# Side-chain substitutions in a minibinder against a bacterial UspA domain protein

The target is a bacterial protein containing a UspA (universal stress protein A) domain. Its binding site spans a mostly helical surface and a loop near the C-terminus, and the binder is a helical minibinder of 74 residues.

Target sequence: MERILVVMKPANTNFLAGIHALNLAKRISAKVFFLLIFPYPPRQSGPHTEGQDEATLKRGVEGLIDEARSDGITVDYYTAYGNYESELVGFVQEKKVTLLVVENEPGQGNHAQRSKELLDKLHHRINCRIEVVNEKPNAQERKD

Starting binder sequence: SLLELIEEMLSAGLAEEASEVMSRGLRVAMRIYAELQDSDDDSEDDRQYYRAARDFIPIYVEFRFLLAELEEAQ

Predicted starting complex, target first:
Amino acid sequence: MERILVVMKPANTNFLAGIHALNLAKRISAKVFFLLIFPYPPRQSGPHTEGQDEATLKRGVEGLIDEARSDGITVDYYTAYGNYESELVGFVQEKKVTLLVVENEPGQGNHAQRSKELLDKLHHRINCRIEVVNEKPNAQERKD
Amino acid sequence: SLLELIEEMLSAGLAEEASEVMSRGLRVAMRIYAELQDSDDDSEDDRQYYRAARDFIPIYVEFRFLLAELEEAQ
């Protein structure tokens, strides 16, 4: 059985990697993990802008999970606070992840270059397959 | 806009109805994404469907946040 990991950060509201993983899991009967990684410790005080970003991401992921479970997909989510790469590598080992799905961040430069940098950074530390999801470009508008 | 409609539905006490609409929308968006992600066809109609599905997701996420806030206020 494939065990698919999707890693998410704050401020990502399009969930393309999550949607891709859920669609794949439905086709091949895989288990999906969503890992939400925050680069800072949990806040001790009341809500702030950063706390709202965390809540928004969690609520969005919970909605995706509800829909996926109603469609028969095995899926859960987890949160981690710390270094992105370290938390990701540890999770892959602990949950015996077989496929990692990551998304290039919107508004960054060349997608191919970011994908290469991500793959180079991770390949030395994990032994599962990695899939990078990109937004489809709007070719005609991008010529402007 | 869709978000304004959903906010009105929540204010009117129609949370279950809003949830059904948004769940159906998410299923449609996920299907369109699955069908068009790997397509080499680049027709203007396919691009419009892909953009609509992509643009729906942030609205769905905001709806889930608003629904959670409503439930906490109860």
């Amino acid at each position: 059985m494939e065990r698919i990991l999707v890693v998410m950060k704050p401020a990502n509201t399009n969930f393309l990697a999550g949607i891709h993983a859920l669609n794949l899991a439905k086709r091949i009967s895989a288990k999906v993990f969503f890992l939400l990684i925050f680069p800072y410790p949990p806040r001790q005080s009341g809500p702030h802008t950063e706390g709202q970003d965390e809540a928004t991401l969690k609520r969005g992921v919970e909605g995706l999970i509800d829909e996926a479970r109603s469609d028969g997909i095995t899926v859960d989510y987890y949160t981690a606070y710390g270094n992105y790469e370290s938390e990701l590598v540890g999770f892959v080992q602990e949950k015996k992840v077989t496929l990692l799905v990551v998304e290039n961040e919107p508004g960054q430069g060349n997608h191919a270059q970011r994908s290469k940098e991500l793959l180079d950074k991770l390949h030395h530390r994990i032994n599962c397959r990695i899939e990078v999801v990109n937004e489809k470009p709007n070719a005609q508008e991008r010529k402007d | 806009s869709l978000l304004e409609l959903i906010e009105e539905m929540l204010s009117a006490g129609l949370a279950e109805e809003a949830s059904e609409v948004m769940s159906r929308g998410l299923r449609v968006a996920m299907r369109i994404y699955a069908e068009l992600q790997d397509s080499d066809d680049d027709s203007e109609d396919d691009r419009q469907y892909y953009r609509a599905a992509r643009d729906f997701i942030p609205i769905y996420v905001e709806f889930r946040f608003l629904l959670a806030e409503l439930e906490e206020a109860q």

The site combines nonpolar target residues, including Phe15, Leu16, Ile19 and Leu64, with charged ones such as Arg59, Asp66, Glu67 and Lys136. All structures and binding effects described here are computed predictions, not measurements. Each variant is compared with the parent sequence, meaning the best design up to that point.

## 1. Positions 26, 47 and 53

This variant has phenylalanine in place of Leu26 in binder helix 2, with glutamine in place of Arg47 and valine in place of Ala53 in helix 3. Leu26 rests against target Leu64 and Glu67, Arg47 grazes target Asn138, and Ala53 has no steady contact.

The variant is predicted to bind more tightly and becomes the parent sequence. Phe26 keeps the leucine's partners and adds target Ile19, while Gln47 and Val53 lightly touch target Pro137 and Leu16, respectively. Binder Tyr33 gains a hydrogen bond to target His20, although binder Arg27 loses its salt bridge to target Glu67. Fuller nonpolar packing may explain the gain, but no single substitution can be credited.

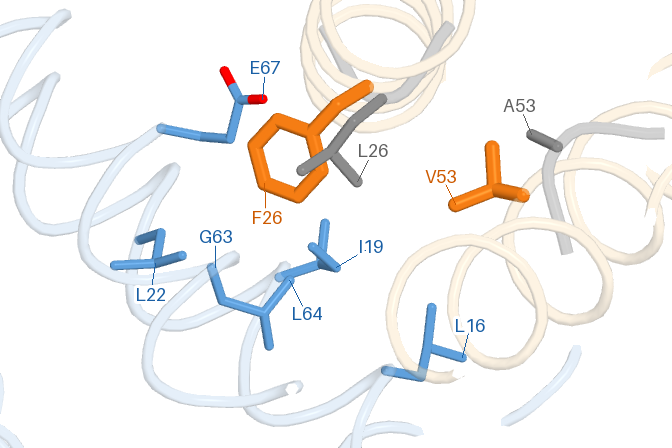
Phenylalanine in place of Leu26 and valine in place of Ala53 near target Leu16, Ile19, Leu64 and Glu67, with old side chains gray, new ones orange and target residues blue. In every panel, a dashed line is a polar contact in that particular model; a bond that most other predictions lack is treated as absent in the text.

## 2. Position 65

Helix 3 takes valine in place of Phe65, whose ring lies against target Ala55, Thr56 and Arg59. Tighter binding is predicted, and the substitution is carried forward. Val65 still meets target Thr56 and Arg59, while binder Tyr60 loses contact with target Gly63. A compact side chain may suit this largely polar patch, though the contacts alone do not explain the gain.

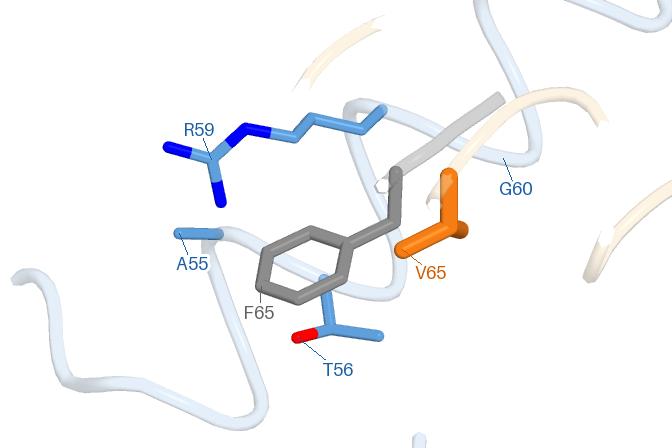
Valine in place of Phe65, beside target Ala55, Thr56 and Arg59.

## 3. Position 23

The substitution is lysine in place of Ser23, a helix 2 residue that hydrogen bonds to target Glu67. This variant is predicted to bind much more weakly. Lys23 lies against the glutamate without a hydrogen bond or salt bridge, suggesting that its long side chain cannot position the charge usefully.

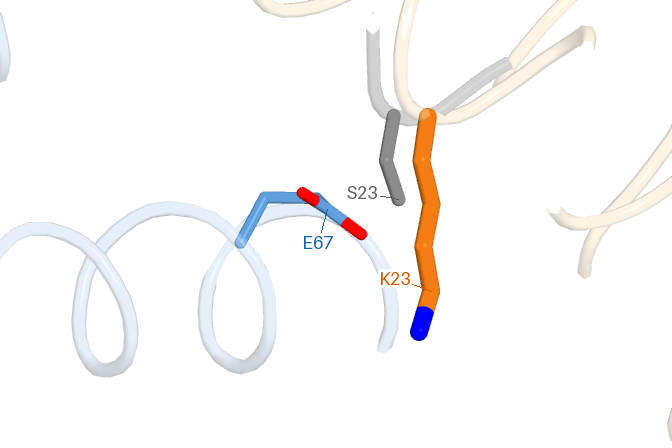
Lysine in place of Ser23, beside target Glu67.

## 4. Position 64

Binder Arg64, in helix 3, contacts target Gly63 and forms a salt bridge with target Asp66. With asparagine in its place, the design is predicted to bind much more weakly. Asn64 hydrogen bonds to the backbone of target Gly60, but this apparently cannot replace the charge pair. Binder Tyr60 also loses its hydrogen bond to target Glu67.

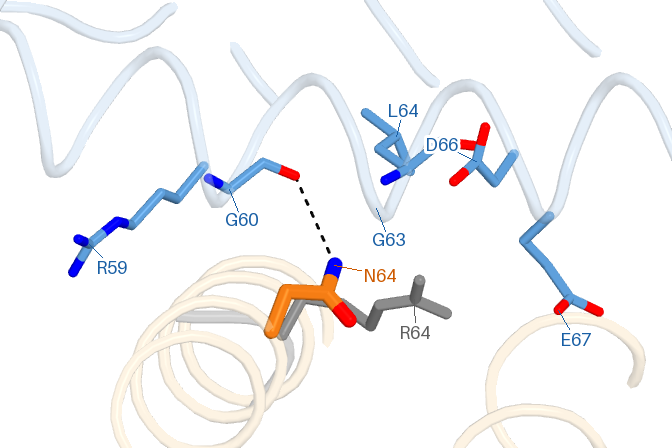
Asparagine in place of Arg64, near target Gly60, Gly63 and Asp66.

## 5. Position 58

Here helix 3 has methionine in place of Pro58, which only brushes target Phe15. Predicted binding is essentially unchanged, and the parent sequence stands. Met58 sits more fully against that ring, but binder Tyr50 loses contact with target Leu16, so the two effects may cancel.

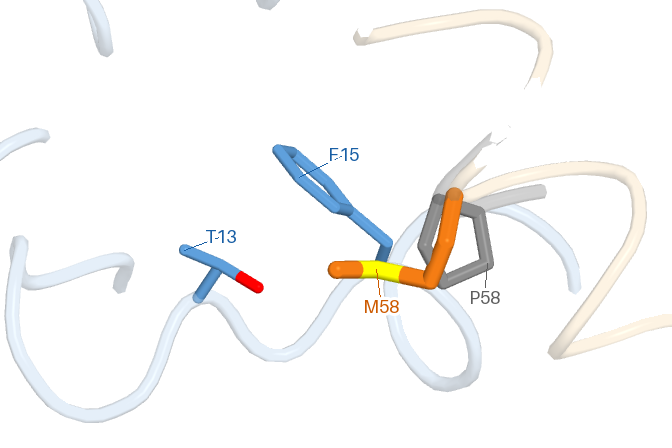
Methionine in place of Pro58, near target Thr13 and Phe15.

## 6. Positions 26, 37 and 54

This variant combines tyrosine in place of Phe26, leucine in place of Gln37 and glycine in place of Arg54. In helix 2, Phe26 contacts target Ile19, Leu64 and Glu67, and Gln37 grazes target His20. In helix 3, Arg54 rests on target Leu16.

The combination is predicted to bind more weakly. Leu37 meets target Asn23, but Tyr26 loses target Ile19 and Gly54 scarcely reaches target Leu16. Reduced nonpolar packing and glycine's low helix propensity are plausible causes that this variant cannot separate.

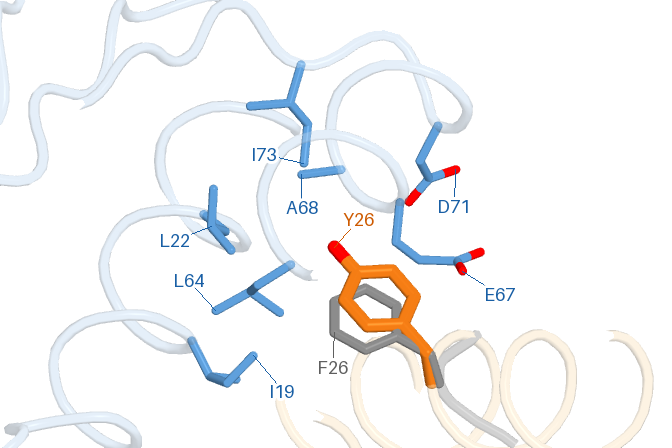
Tyrosine in place of Phe26, near target Ile19, Leu64 and Glu67.

## 7. Position 23

This variant carries alanine in place of Ser23, the helix 2 hydrogen-bond partner of target Glu67. Weaker binding is predicted. Ala23 has no hydroxyl and makes only slight contact with the glutamate. Since lysine also loses the hydrogen bond, the serine's value probably lies in that interaction.

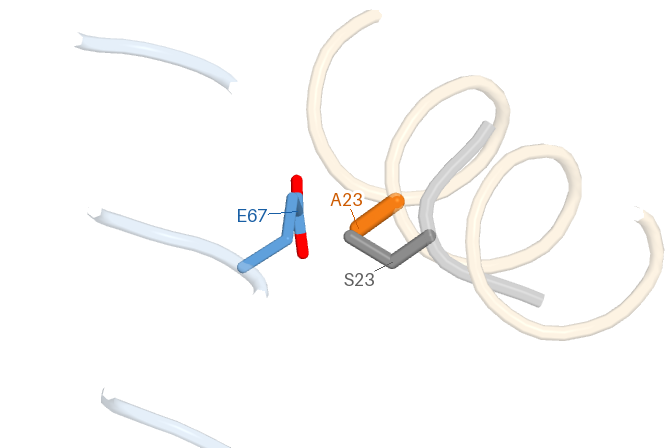
Alanine in place of Ser23, beside target Glu67.

## 8. Position 64

Helix 3 has valine in place of Arg64, the salt-bridge partner of target Asp66. The variant is predicted to bind far more weakly. Val64 still covers target Gly63, but the salt bridge disappears and binder Val65 loses target Arg59. Packing against the glycine seems insufficient by itself.

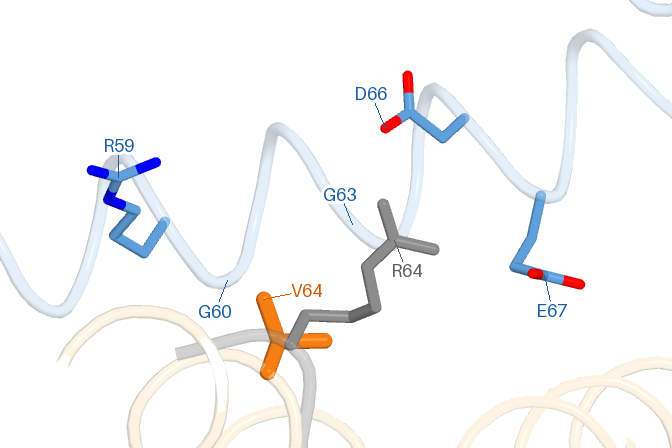
Valine in place of Arg64, near target Arg59, Gly63 and Asp66.

## 9. Positions 26, 30 and 50

The substitutions are histidine in place of Phe26, isoleucine in place of Met30 and phenylalanine in place of Tyr50. In helix 2, Phe26 touches target Ile19, Leu64 and Glu67, and Met30 touches target Ile19, Leu22 and Asn23. In helix 3, Tyr50 contacts target Leu16 and hydrogen bonds to target Asn134.

Predicted binding is much weaker. The binder cannot be placed reliably on the target, so its new contacts are unknown. Disrupted packing around target Ile19 is one possibility, but no substitution can be singled out.

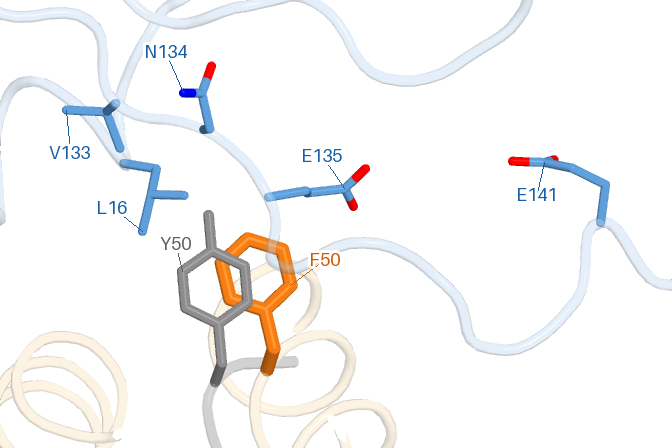
Phenylalanine in place of Tyr50, near target Leu16, Val133 and Asn134.

## 10. Position 50

Binder Tyr50 reaches from helix 3 to both Leu16 and Asn134 of the target. With valine in its place, the design is predicted to bind far more weakly. Val50 makes no lasting contact, the binder shifts, and its Tyr33 loses the hydrogen bond to target His20. Valine is probably too short to support this end of the interface.

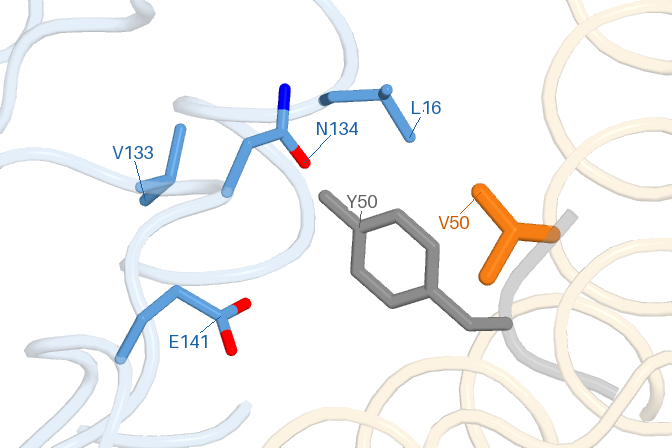
Valine in place of Tyr50, near target Leu16 and Asn134.

## 11. Position 50

This variant has leucine in place of Tyr50, again replacing the ring that contacts target Leu16 and Asn134. It is predicted to bind about as tightly as the parent sequence, which is retained. Leu50 loses target Asn134 but keeps target Leu16, which binder Ile57 now also touches. Together with the valine result, this suggests that nonpolar reach matters more here than the hydrogen bond.

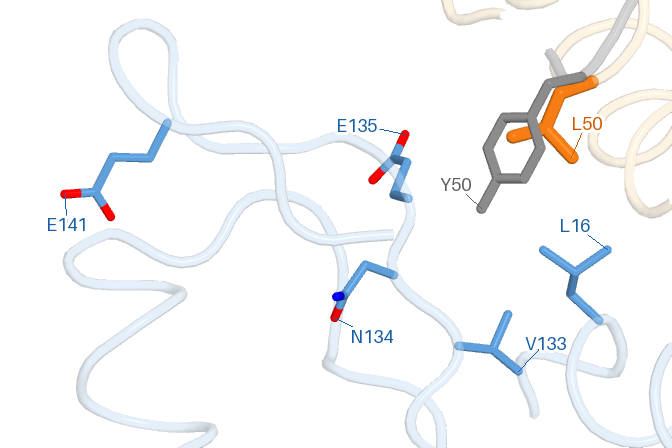
Leucine in place of Tyr50, near target Leu16 and Asn134.

## 12. Position 27

Helix 2 takes tyrosine in place of binder Arg27, which only skims target Glu67 in the parent sequence. The variant is predicted to bind much more weakly, and no dependable bound arrangement emerges. The ring's bulk or the loss of positive charge near the glutamate may matter, but the arginine's slight contact does not explain so large an effect.

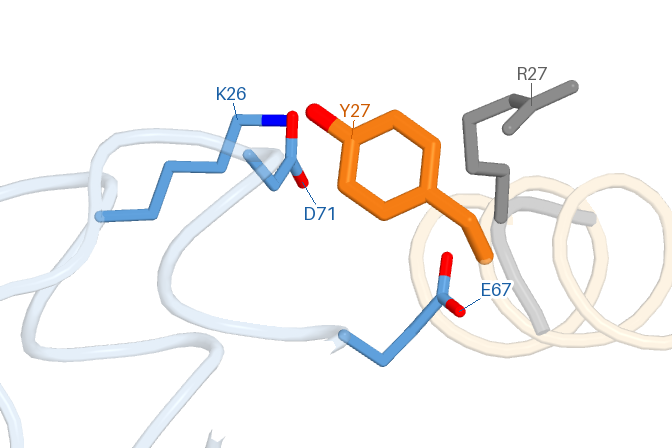
Tyrosine in place of binder Arg27, overlaid on the parent's pose near target Lys26, Glu67 and Asp71.

## 13. Position 60

The substitution is valine in place of Tyr60, a helix 3 residue that lies against target Leu64 and hydrogen bonds to target Glu67. Much weaker binding is predicted. Val60 retains only a glancing contact with the glutamate, and binder Phe26 trades target Ile19 for target Ala68. The tyrosine may therefore both hold the target and help position the neighboring ring.

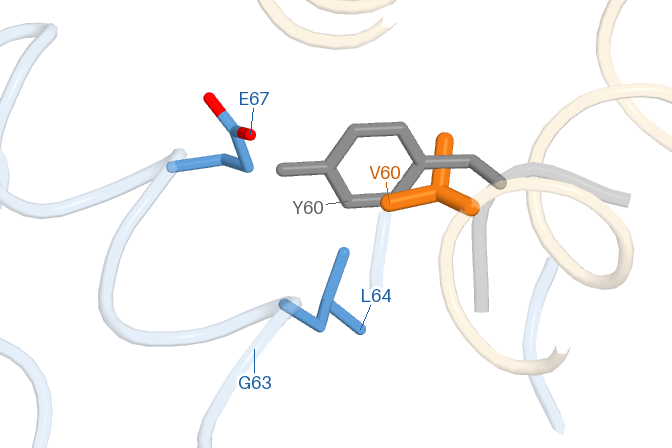
Valine in place of Tyr60, near target Gly63, Leu64 and Glu67.

## 14. Position 64

Here helix 3 carries phenylalanine in place of Arg64, which engages target Gly63 and Asp66. The design is predicted to bind far more weakly. Phe64 keeps only the glycine contact. Asparagine, valine and phenylalanine all lose both the salt bridge and the contact between binder Val65 and target Arg59, suggesting that neither polarity nor bulk replaces arginine's charge and reach.

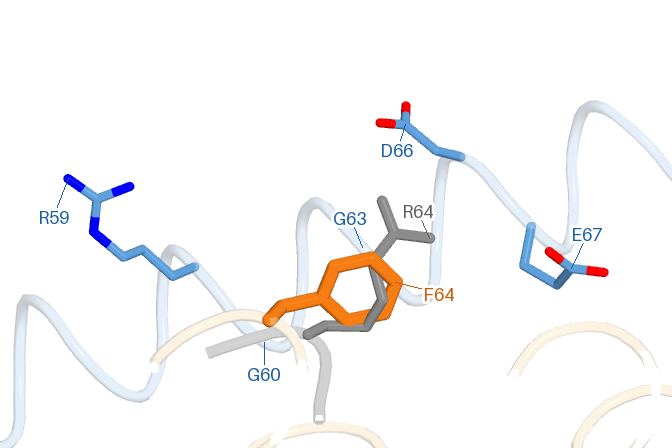
Phenylalanine in place of Arg64, near target Arg59, Gly63 and Asp66.

## 15. Position 34

Binder Ala34, in helix 2, lightly touches target Asn23 and Arg27. With methionine in its place, the variant is predicted to bind more weakly. Met34 settles against the target arginine, while binder Tyr33 loses target Asn23. The longer side chain may disturb the local fit more than its added contact repays.

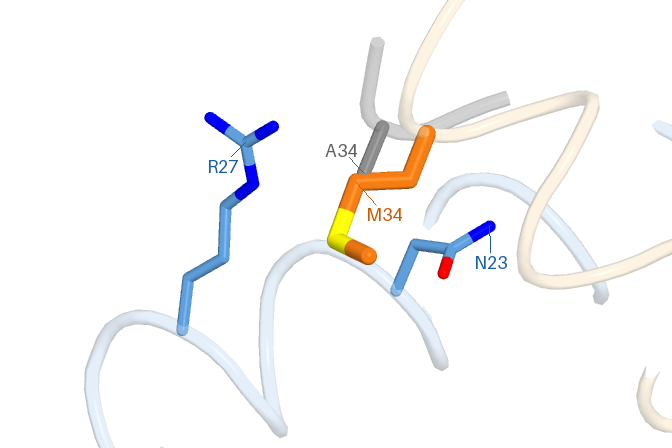
Methionine in place of Ala34, beside target Asn23 and Arg27.

## 16. Position 33

Helix 2 has phenylalanine in place of Tyr33, which contacts target Leu16, Ile19 and Asn23 and hydrogen bonds to target His20. The variant is predicted to bind more tightly and becomes the parent sequence.

Phe33 gives up the hydrogen bond and the asparagine contact, keeps its other packing and adds target Val133. Binder Ala34, Leu36 and Gln37 gain packing against target Asn23, Lys136 and His20, respectively. Removing the hydroxyl probably lets the ring and the adjacent helical turn sit closer to the target.

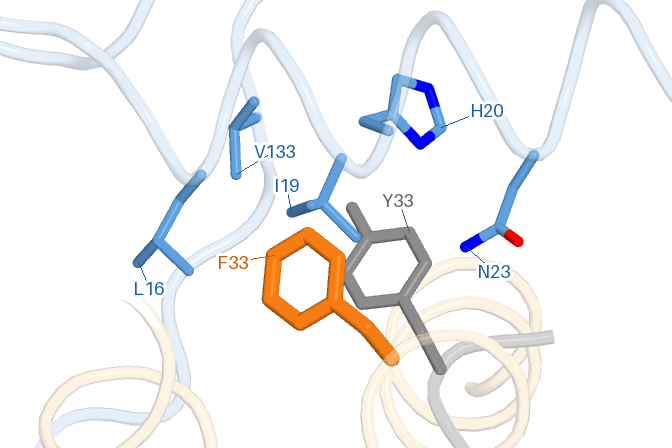
Phenylalanine in place of Tyr33, among target Leu16, Ile19, His20, Asn23 and Val133.

## 17. Position 42

The loop between helices 2 and 3 takes lysine in place of Asp42, which grazes target Lys136 and Pro137. This variant is predicted to bind more weakly and is not kept. Lys42 lies against target Lys136, but binder Leu36 and Gln37 lose their hydrogen bonds to target Lys136 and Asn134, respectively. Bringing two positive charges together may unsettle these loop contacts.

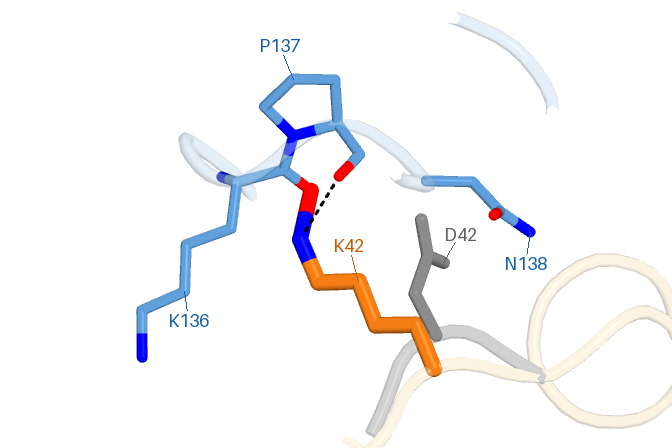
Lysine in place of Asp42, near target Lys136, Pro137 and Asn138.

## The resulting design and the target's preferences

The best design overall is variant 16, which carries Phe26, Phe33, Gln47, Val53 and Val65. It is predicted to bind much more tightly than the starting binder, with a confidently modelled interface.

Final binder sequence: SLLELIEEMLSAGLAEEASEVMSRGFRVAMRIFAELQDSDDDSEDDQQYYRAVRDFIPIYVEFRVLLAELEEAQ

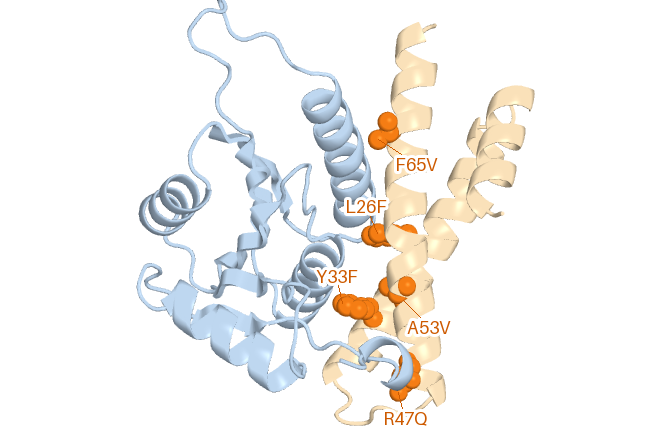
The final complex, with the target pale blue, the binder pale orange and side chains that differ from the start as orange spheres.

The predictions favor nonpolar side chains over target Phe15, Leu16, Ile19 and Leu64, supplied by binder Phe26, Met30, Phe33, Ile57 and Val61. Phenylalanine is preferred to tyrosine at binder position 33, and valine to phenylalanine at 65. Position 50 appears to need enough length to reach target Leu16, as tyrosine and leucine have.

Around this core, the predictions favor specific polar partners: binder Arg64 for target Asp66, and binder Ser23 and Tyr60 for target Glu67. On the binder, they disfavor neutral replacements for Arg64, alanine or lysine at 23, valine at 50 or 60, tyrosine at 27, methionine at 34, and lysine at 42 beside the target's Lys136.